Student: The target is the DNA sulfur modification protein DndE from Exiguobacterium.

Target sequence: MNYRLKLTEQTHLYFKEIANSTHITPNILARFAVGISLKNEKTPSSVKGQPISNFEINRATLTGEHDEMFKMMILQHAKRHIEEERYFPDYFNAHITRGAEELYQMFQFSRSTNQFLRELLALQEG

Starting antibody Fv: VH: QITLKESGPTLVKPTQTLTLTCTFSGFSLSTSLMSVSWIRQPPGKALEWLALIWYTGEKSNNPSLKSRLTVTKDTSKNQVVLTMTNMDPVDTATYYCARQKGTKGFDYWGQGTLVTVSS VL: DIQMTQSPSSLSTSVGDRVTITCRASQGILLLLAWYQQKPGKAPKLLIYEATNLASGVASRFSGSGSGTDFTFTISSLQPEDVATYFCQQGKNVPWTFGQGTKLEIK

Structure prediction before any mutation:
Amino acid sequence: MNYRLKLTEQTHLYFKEIANSTHITPNILARFAVGISLKNEKTPSSVKGQPISNFEINRATLTGEHDEMFKMMILQHAKRHIEEERYFPDYFNAHITRGAEELYQMFQFSRSTNQFLRELLALQEG
Amino acid sequence: QITLKESGPTLVKPTQTLTLTCTFSGFSLSTSLMSVSWIRQPPGKALEWLALIWYTGEKSNNPSLKSRLTVTKDTSKNQVVLTMTNMDPVDTATYYCARQKGTKGFDYWGQGTLVTVSS
Amino acid sequence: DIQMTQSPSSLSTSVGDRVTITCRASQGILLLLAWYQQKPGKAPKLLIYEATNLASGVASRFSGSGSGTDFTFTISSLQPEDVATYFCQQGKNVPWTFGQGTKLEIK
Repeated sequence: MNYRLKLTEQTHLYFKEIANSTHITPNILARFAVGISLKNEKTPSSVKGQPISNFEINRATLTGEHDEMFKMMILQHAKRHIEEERYFPDYFNAHITRGAEELYQMFQFSRSTNQFLRELLALQEG
Repeated sequence: QITLKESGPTLVKPTQTLTLTCTFSGFSLSTSLMSVSWIRQPPGKALEWLALIWYTGEKSNNPSLKSRLTVTKDTSKNQVVLTMTNMDPVDTATYYCARQKGTKGFDYWGQGTLVTVSS
Repeated sequence: DIQMTQSPSSLSTSVGDRVTITCRASQGILLLLAWYQQKPGKAPKLLIYEATNLASGVASRFSGSGSGTDFTFTISSLQPEDVATYFCQQGKNVPWTFGQGTKLEIK
């Protein structure tokens, strides 16, 4: 039973850059990334074949008190049965990876840390 | 098939305002992570990025050109327009529009249009 | 602004040779570097994005490596059609900036 997820190298670099500027931890950034990814109705691409970082997050830290909510949302988004072993970490990591790209671009184009934080708060209100 | 094409005047006098239009097809600027940039290349010199408009409508410009640049979009026509004020002979260049999705570089470019600034 | 410095500025080599071009950023740009090919009178063509990824339809003899500030572009076996100017571009901070280019010739 493996409840750990390793970020792709690219996602780890993005989260590190954002975390250094904002002090938002990678597990919280991952939650935002999943939220962004779920707005896209298409299934996110598998992370298979992408370089994987050494940065590992356990599932309890990643989802916190909302593990069942994340699972329901991701499985409902997939619109088909997903085996538990494929749901985590594979499907979860695909959503993190897709959302991290958009999250990082929001960071790149924000003129200030305060503007970026306001944009993140706007995402939570959806 | 993804295409971009620049249109506008090819000869401009000093102090005049240049307006260039990028007409594109095969993609939407409303697509997540999509942006269109204007990039110029003086004869025999390096490329210089000028400005972009992002899928959210946010804009960014090269600060070296200060407030000379305005970029706008018309989503109904699949167009992005560059306006550059107070043209000078040093602004003589080939002007390109190019698209970029996310952090994946400029994968599609227009053919470019040479703009000559002279009296 | 992030300055991109390429080396060498020009290169002359033989068909079948391995070609190496380097690009250095004035500050860290993560993996956010692209390589382009440009032939006279033509628009640039994207070859490599995010330092190492081959763009769609690009021959496998082209490759990229590096991260941070130091990046390398390689042609494993030079072909006659590879005569062009090659340049890098950083995509970490606006304004996006380009290297000055490396003119590649065969002889």

Tutor: Every structure and binding outcome here comes from computation rather than from experimental measurement.

Student: I number each chain sequentially, with H: for heavy, L: for light and no prefix for the target. What does the first step, L:Asn93Lys in CDR-L3, do?

Tutor: It is predicted to weaken binding. The asparagine has no stable contact with the target, and the lysine variant cannot be placed reliably, so the contacts offer no explanation. The starting sequence remains the working design, the baseline for each new step.

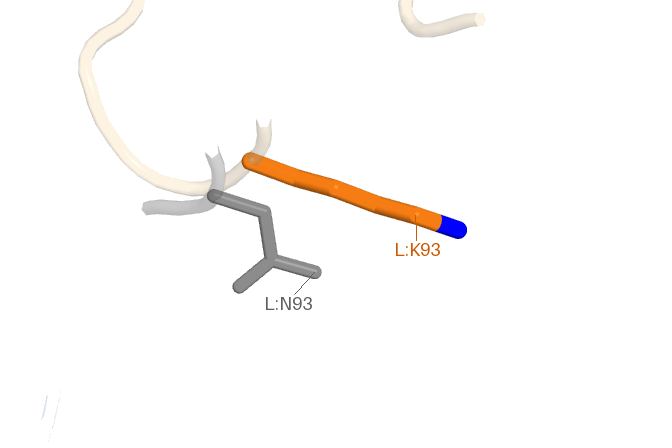
L:Asn93Lys, with the old side chain gray and the new one orange; target residues, blue in close-ups, are too distant to appear here. In every panel, a dashed line is a polar contact in that particular model; the discussion ignores those that don't recur across predictions.

Student: What about L:Trp96Tyr, in the same loop?

Tutor: The predicted effect is strongly negative. The tryptophan rests against the target's Phe109, whereas the variant has no dependable binding geometry. Tyrosine's polar hydroxyl may suit this hydrophobic spot poorly.

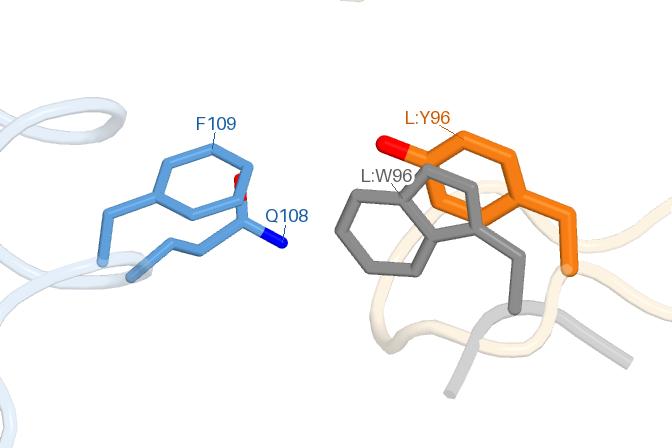
L:Trp96Tyr beside the target's Gln108 and Phe109.

Student: How does H:Leu33Asn in CDR-H1 fare?

Tutor: Predicted affinity decreases sharply. The leucine lies against Glu101, Glu102 and Gln105, polar residues whose carbon stems still offer a packing surface. Asparagine is more polar and probably covers those stems less well, though the variant's placement is too uncertain to show it.

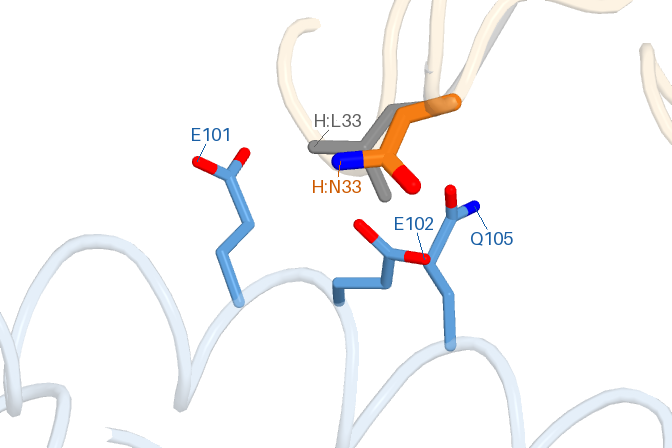
H:Leu33Asn, overlaid on the earlier design's pose, with the target's Glu101, Glu102 and Gln105.

Student: And H:Tyr55Gly in CDR-H2?

Tutor: That replacement is predicted to weaken binding. The tyrosine hydrogen-bonds to Glu102, and glycine has no side chain to reach that carboxylate. It may also loosen the loop, but no trustworthy complex emerges to check either idea.

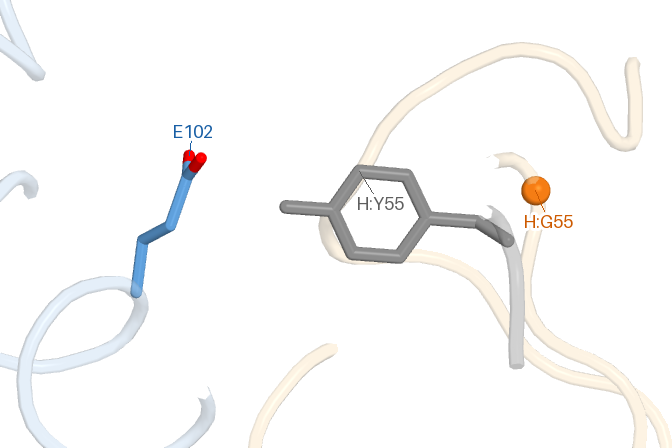
H:Tyr55Gly near the target's Glu102.

Student: What happens with L:Leu30Phe in CDR-L1?

Tutor: There is a large decrease in predicted affinity. The leucine only grazes Leu13, Glu17 and Tyr104, and the variant's binding mode is unresolved. Such faint contacts explain little, although a rigid ring might be hard to accommodate here.

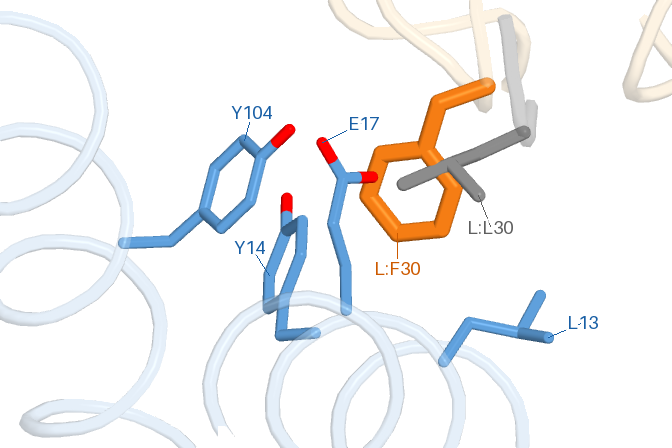
L:Leu30Phe with the target's Leu13, Tyr14, Glu17 and Tyr104.

Student: Back in CDR-H2, what does H:Tyr55Asn do?

Tutor: Its predicted effect is strongly negative. The tyrosine's hydrogen bond to Glu102 is again at stake, and again the variant cannot be positioned with confidence. Asparagine can donate hydrogen bonds but is much shorter. Together with glycine, it suggests that tyrosine's reach or ring matters.

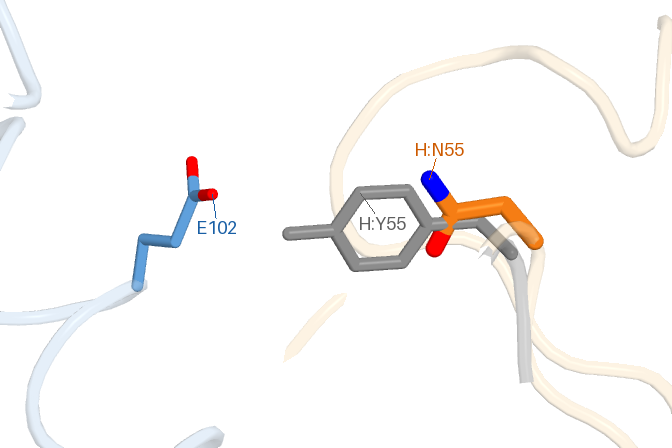
H:Tyr55Asn, overlaid on the earlier design's pose, with the target's Glu102.

Student: How about L:Trp96Ile in CDR-L3?

Tutor: It is predicted to weaken binding greatly. Tryptophan's packing against Phe109 gives way to an uncertain arrangement. Isoleucine is hydrophobic but branched, so hydrophobicity alone seems insufficient, and shape may count too.

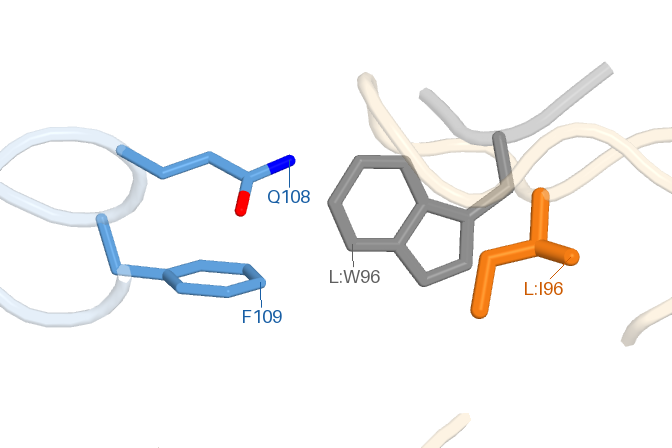
L:Trp96Ile beside the target's Gln108 and Phe109.

Student: Moving to CDR-H3, what is the effect of H:Gly102Val?

Tutor: Predicted affinity decreases steeply. The glycine hydrogen-bonds to Gln105 through its backbone, while the valine variant yields no reliable complex. A side chain here may crowd the interface or hinder a backbone shape that glycine adopts easily. The working design is still the starting one.

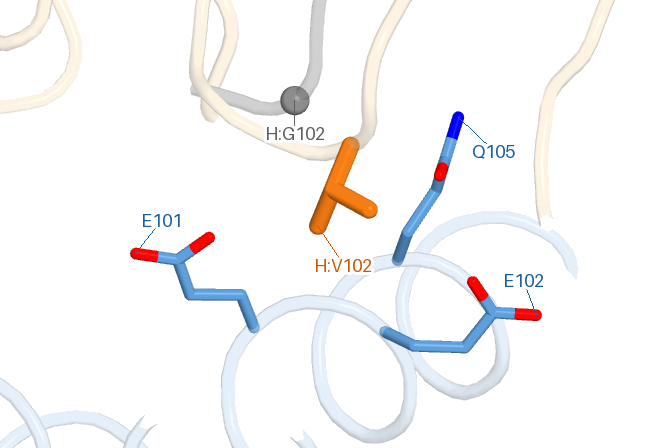
H:Gly102Val with the target's Glu101, Glu102 and Gln105.

Student: What comes of H:Ser60Val in CDR-H2?

Tutor: Predicted affinity increases greatly, and the replacement enters the working design. Serine makes no lasting target contact, while valine packs against Phe109, plausibly helping to bury that hydrophobic ring.

Elsewhere, H:Trp54 gains packing against Glu102 and H:Lys104 forms a salt bridge with Glu101, while H:Ser32 loses its hydrogen bond to Glu102. Some of the benefit may therefore come from the wider interface settling differently.

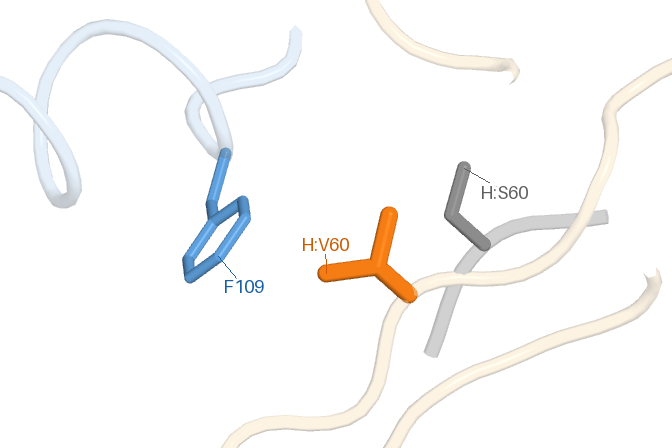
H:Ser60Val beside the target's Phe109.

Student: With that valine in place, what does L:Trp96Phe do?

Tutor: The predicted effect is positive, so this replacement is kept too. In the working design the tryptophan touches both Gln108 and Phe109. Phenylalanine retains only the Gln108 contact, and L:Leu30 gains packing against Tyr104.

The contacts at this position do not explain the gain by themselves. Given the tyrosine and isoleucine results, a flat ring without a hydroxyl may fit best, with the smaller ring letting the light chain settle closer. Those two variants lack H:Val60, however, so the comparison is imperfect.

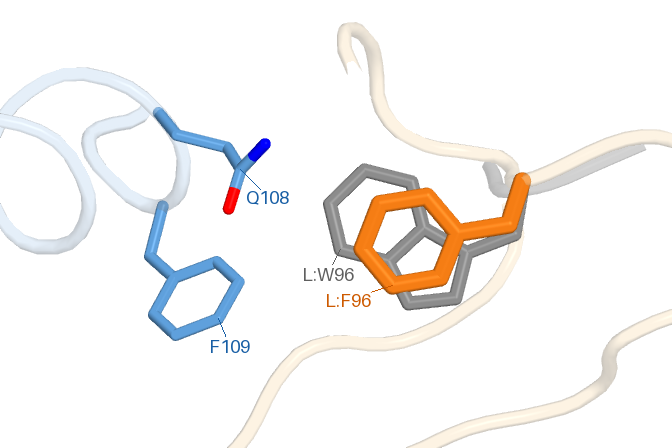
L:Trp96Phe beside the target's Gln108 and Phe109.

Student: How does L:Leu30Met in CDR-L1 compare?

Tutor: Predicted affinity is about the same, and the leucine stays. By now it lies against Tyr14 and Tyr104. Methionine keeps both contacts and also reaches Leu13, while L:Lys92 gains a backbone hydrogen bond to Tyr104. These extra contacts bring no clear benefit. The position seems to accept a flexible hydrophobic chain more readily than phenylalanine's ring, though that result comes from the starting design.

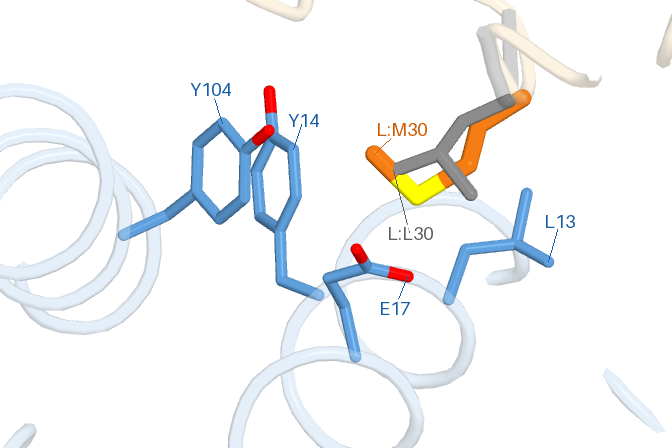
L:Leu30Met with the target's Leu13, Tyr14, Glu17 and Tyr104.

Student: What about reversing a charge in CDR-H2, with H:Glu58Lys?

Tutor: This step is predicted to strengthen binding, and the lysine joins H:Val60 and L:Phe96 in the working design. The glutamate sits close to Glu119, putting two negative charges together. Lysine forms a salt bridge with Glu119 instead, hydrogen-bonds to the backbone of Phe109 and packs against that residue. The gain probably comes from turning repulsion into attraction, helped by a long carbon stem that suits a hydrophobic neighbour.

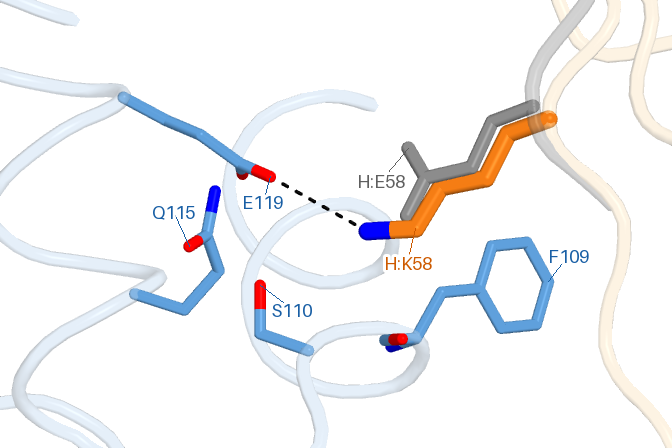
H:Glu58Lys with the target's Phe109, Ser110, Gln115 and Glu119.

Student: And H:Gly102Tyr in CDR-H3?

Tutor: Here the predicted effect is strongly negative. The backbone hydrogen bond to Gln105 survives, and the tyrosine adds packing against Glu101. But H:Thr103 loses both its side-chain and backbone hydrogen bonds to Glu101, and H:Lys104 loses its salt bridge to the same residue. The ring appears to displace Glu101's polar partners. Since valine also fares badly, this position probably has little room for a side chain.

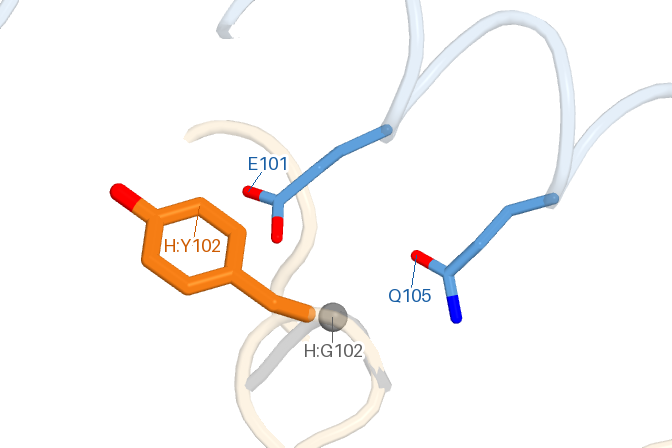
H:Gly102Tyr with the target's Glu101 and Gln105.

Student: One residue along, what does H:Thr103His do?

Tutor: It leaves predicted affinity essentially unchanged, so the working design keeps threonine. Threonine hydrogen-bonds to Tyr14 and Glu101, bonds to Glu101 through its backbone as well, and rests against Gln105. Histidine preserves all of that, adding a hydrogen bond to Gln108 and packing against Tyr14, Glu101 and Tyr104.

In exchange, the salt bridge from H:Lys104 to Glu101 disappears, and both L:Leu30 and L:Leu32 lose their packing against Tyr104. The larger side chain seems to gain about as much as it costs its neighbours.

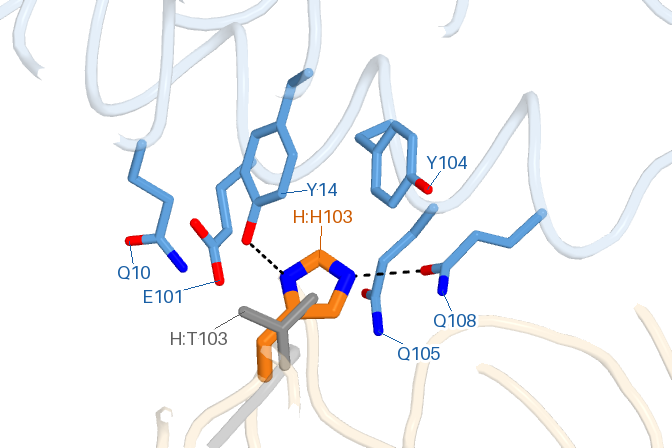
H:Thr103His among the target's Gln10, Tyr14, Glu101, Tyr104, Gln105 and Gln108.

Student: How does L:Val94Trp in CDR-L3 fare?

Tutor: Predicted affinity decreases. The valine sits against Phe109. Tryptophan does too, and adds a hydrogen bond to the backbone of Gln108, but L:Phe96 loses its packing against Gln108. The bulky ring may disturb the fit of the loop by more than the new bond repays.

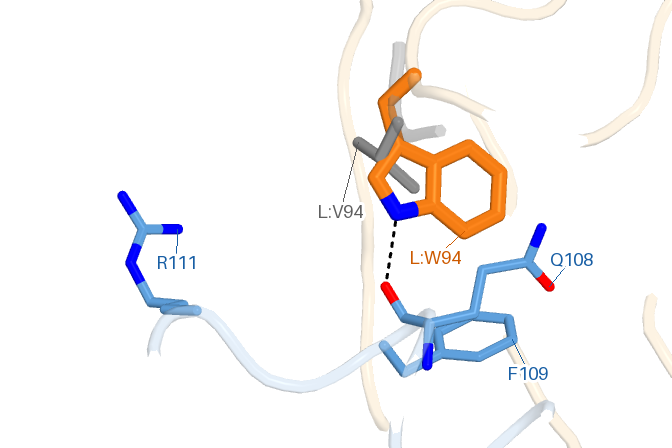
L:Val94Trp with the target's Gln108, Phe109 and Arg111.

Student: What happens with H:Thr103Met in CDR-H3?

Tutor: The predicted effect is roughly neutral, and threonine stays. Methionine keeps the backbone hydrogen bond to Glu101 and the contact with Gln105. It gives up the side-chain hydrogen bonds to Tyr14 and Glu101, and packs against Glu101 and Tyr104 instead. L:Leu30 trades its Tyr104 contact for one with Glu17, and H:Lys104 loses its salt bridge to Glu101.

New packing may offset the lost polar contacts. Threonine, histidine and methionine all share the backbone bond to Glu101, which may matter more than the identity of the side chain.

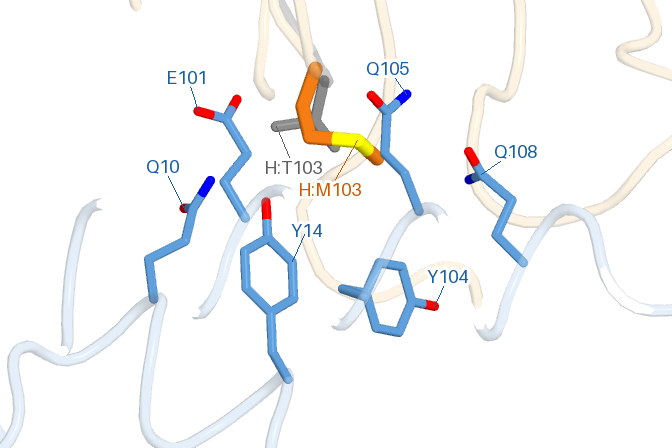
H:Thr103Met among the target's Gln10, Tyr14, Glu101, Tyr104, Gln105 and Gln108.

Student: Which design comes out best overall?

Tutor: The one carrying H:Ser60Val, L:Trp96Phe and H:Glu58Lys. Its predicted affinity is far higher than that of the starting design, and its interface is modelled with confidence.

Final antibody Fv: VH: QITLKESGPTLVKPTQTLTLTCTFSGFSLSTSLMSVSWIRQPPGKALEWLALIWYTGKKVNNPSLKSRLTVTKDTSKNQVVLTMTNMDPVDTATYYCARQKGTKGFDYWGQGTLVTVSS VL: DIQMTQSPSSLSTSVGDRVTITCRASQGILLLLAWYQQKPGKAPKLLIYEATNLASGVASRFSGSGSGTDFTFTISSLQPEDVATYFCQQGKNVPFTFGQGTKLEIK

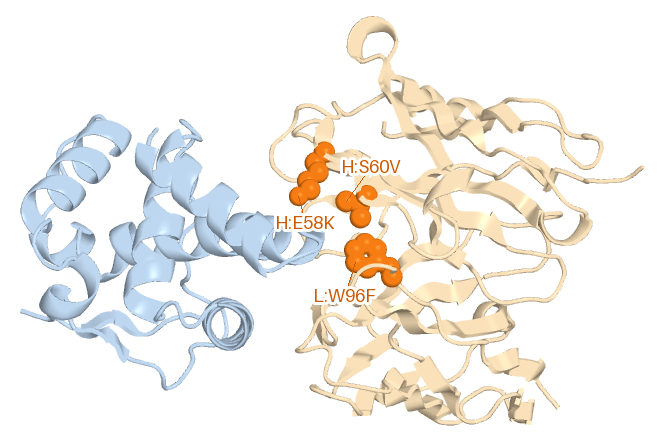
The whole final complex, with the target pale blue, the binder pale orange and the side chains from H:Glu58Lys, H:Ser60Val and L:Trp96Phe as orange spheres.

Student: So what does this target want from a binder?

Tutor: The predictions favor a hydrophobic surround for Phe109, supplied by H:Leu52, H:Trp54, H:Val60 and L:Val94, with H:Lys58 alongside to offer Glu119 a positive charge. Next to them, they favor a compact, nonpolar ring at L:Phe96 against Gln108, which also takes backbone hydrogen bonds from L:Gly91 and L:Lys92.

Along the helix bearing Glu101, Glu102 and Gln105, they favor aliphatic packing from H:Leu33, a long hydrogen-bond donor at H:Tyr55 and no side chain at H:Gly102. H:Thr103 is more tolerant, with its backbone bond to Glu101 intact in both replacements. Against Tyr14 and Tyr104, leucine and methionine do about equally well at L:Leu30.

The predictions disfavor an acidic residue near Glu119, asparagine in place of H:Leu33, a shortened H:Tyr55, added bulk at H:Gly102 or L:Val94, and a rigid ring at L:Leu30. Tyrosine and isoleucine fare poorly at the L:Phe96 position, and so does lysine at L:Asn93, for reasons the contacts do not reveal. Throughout, a new contact has to be weighed against whatever it takes from its neighbours.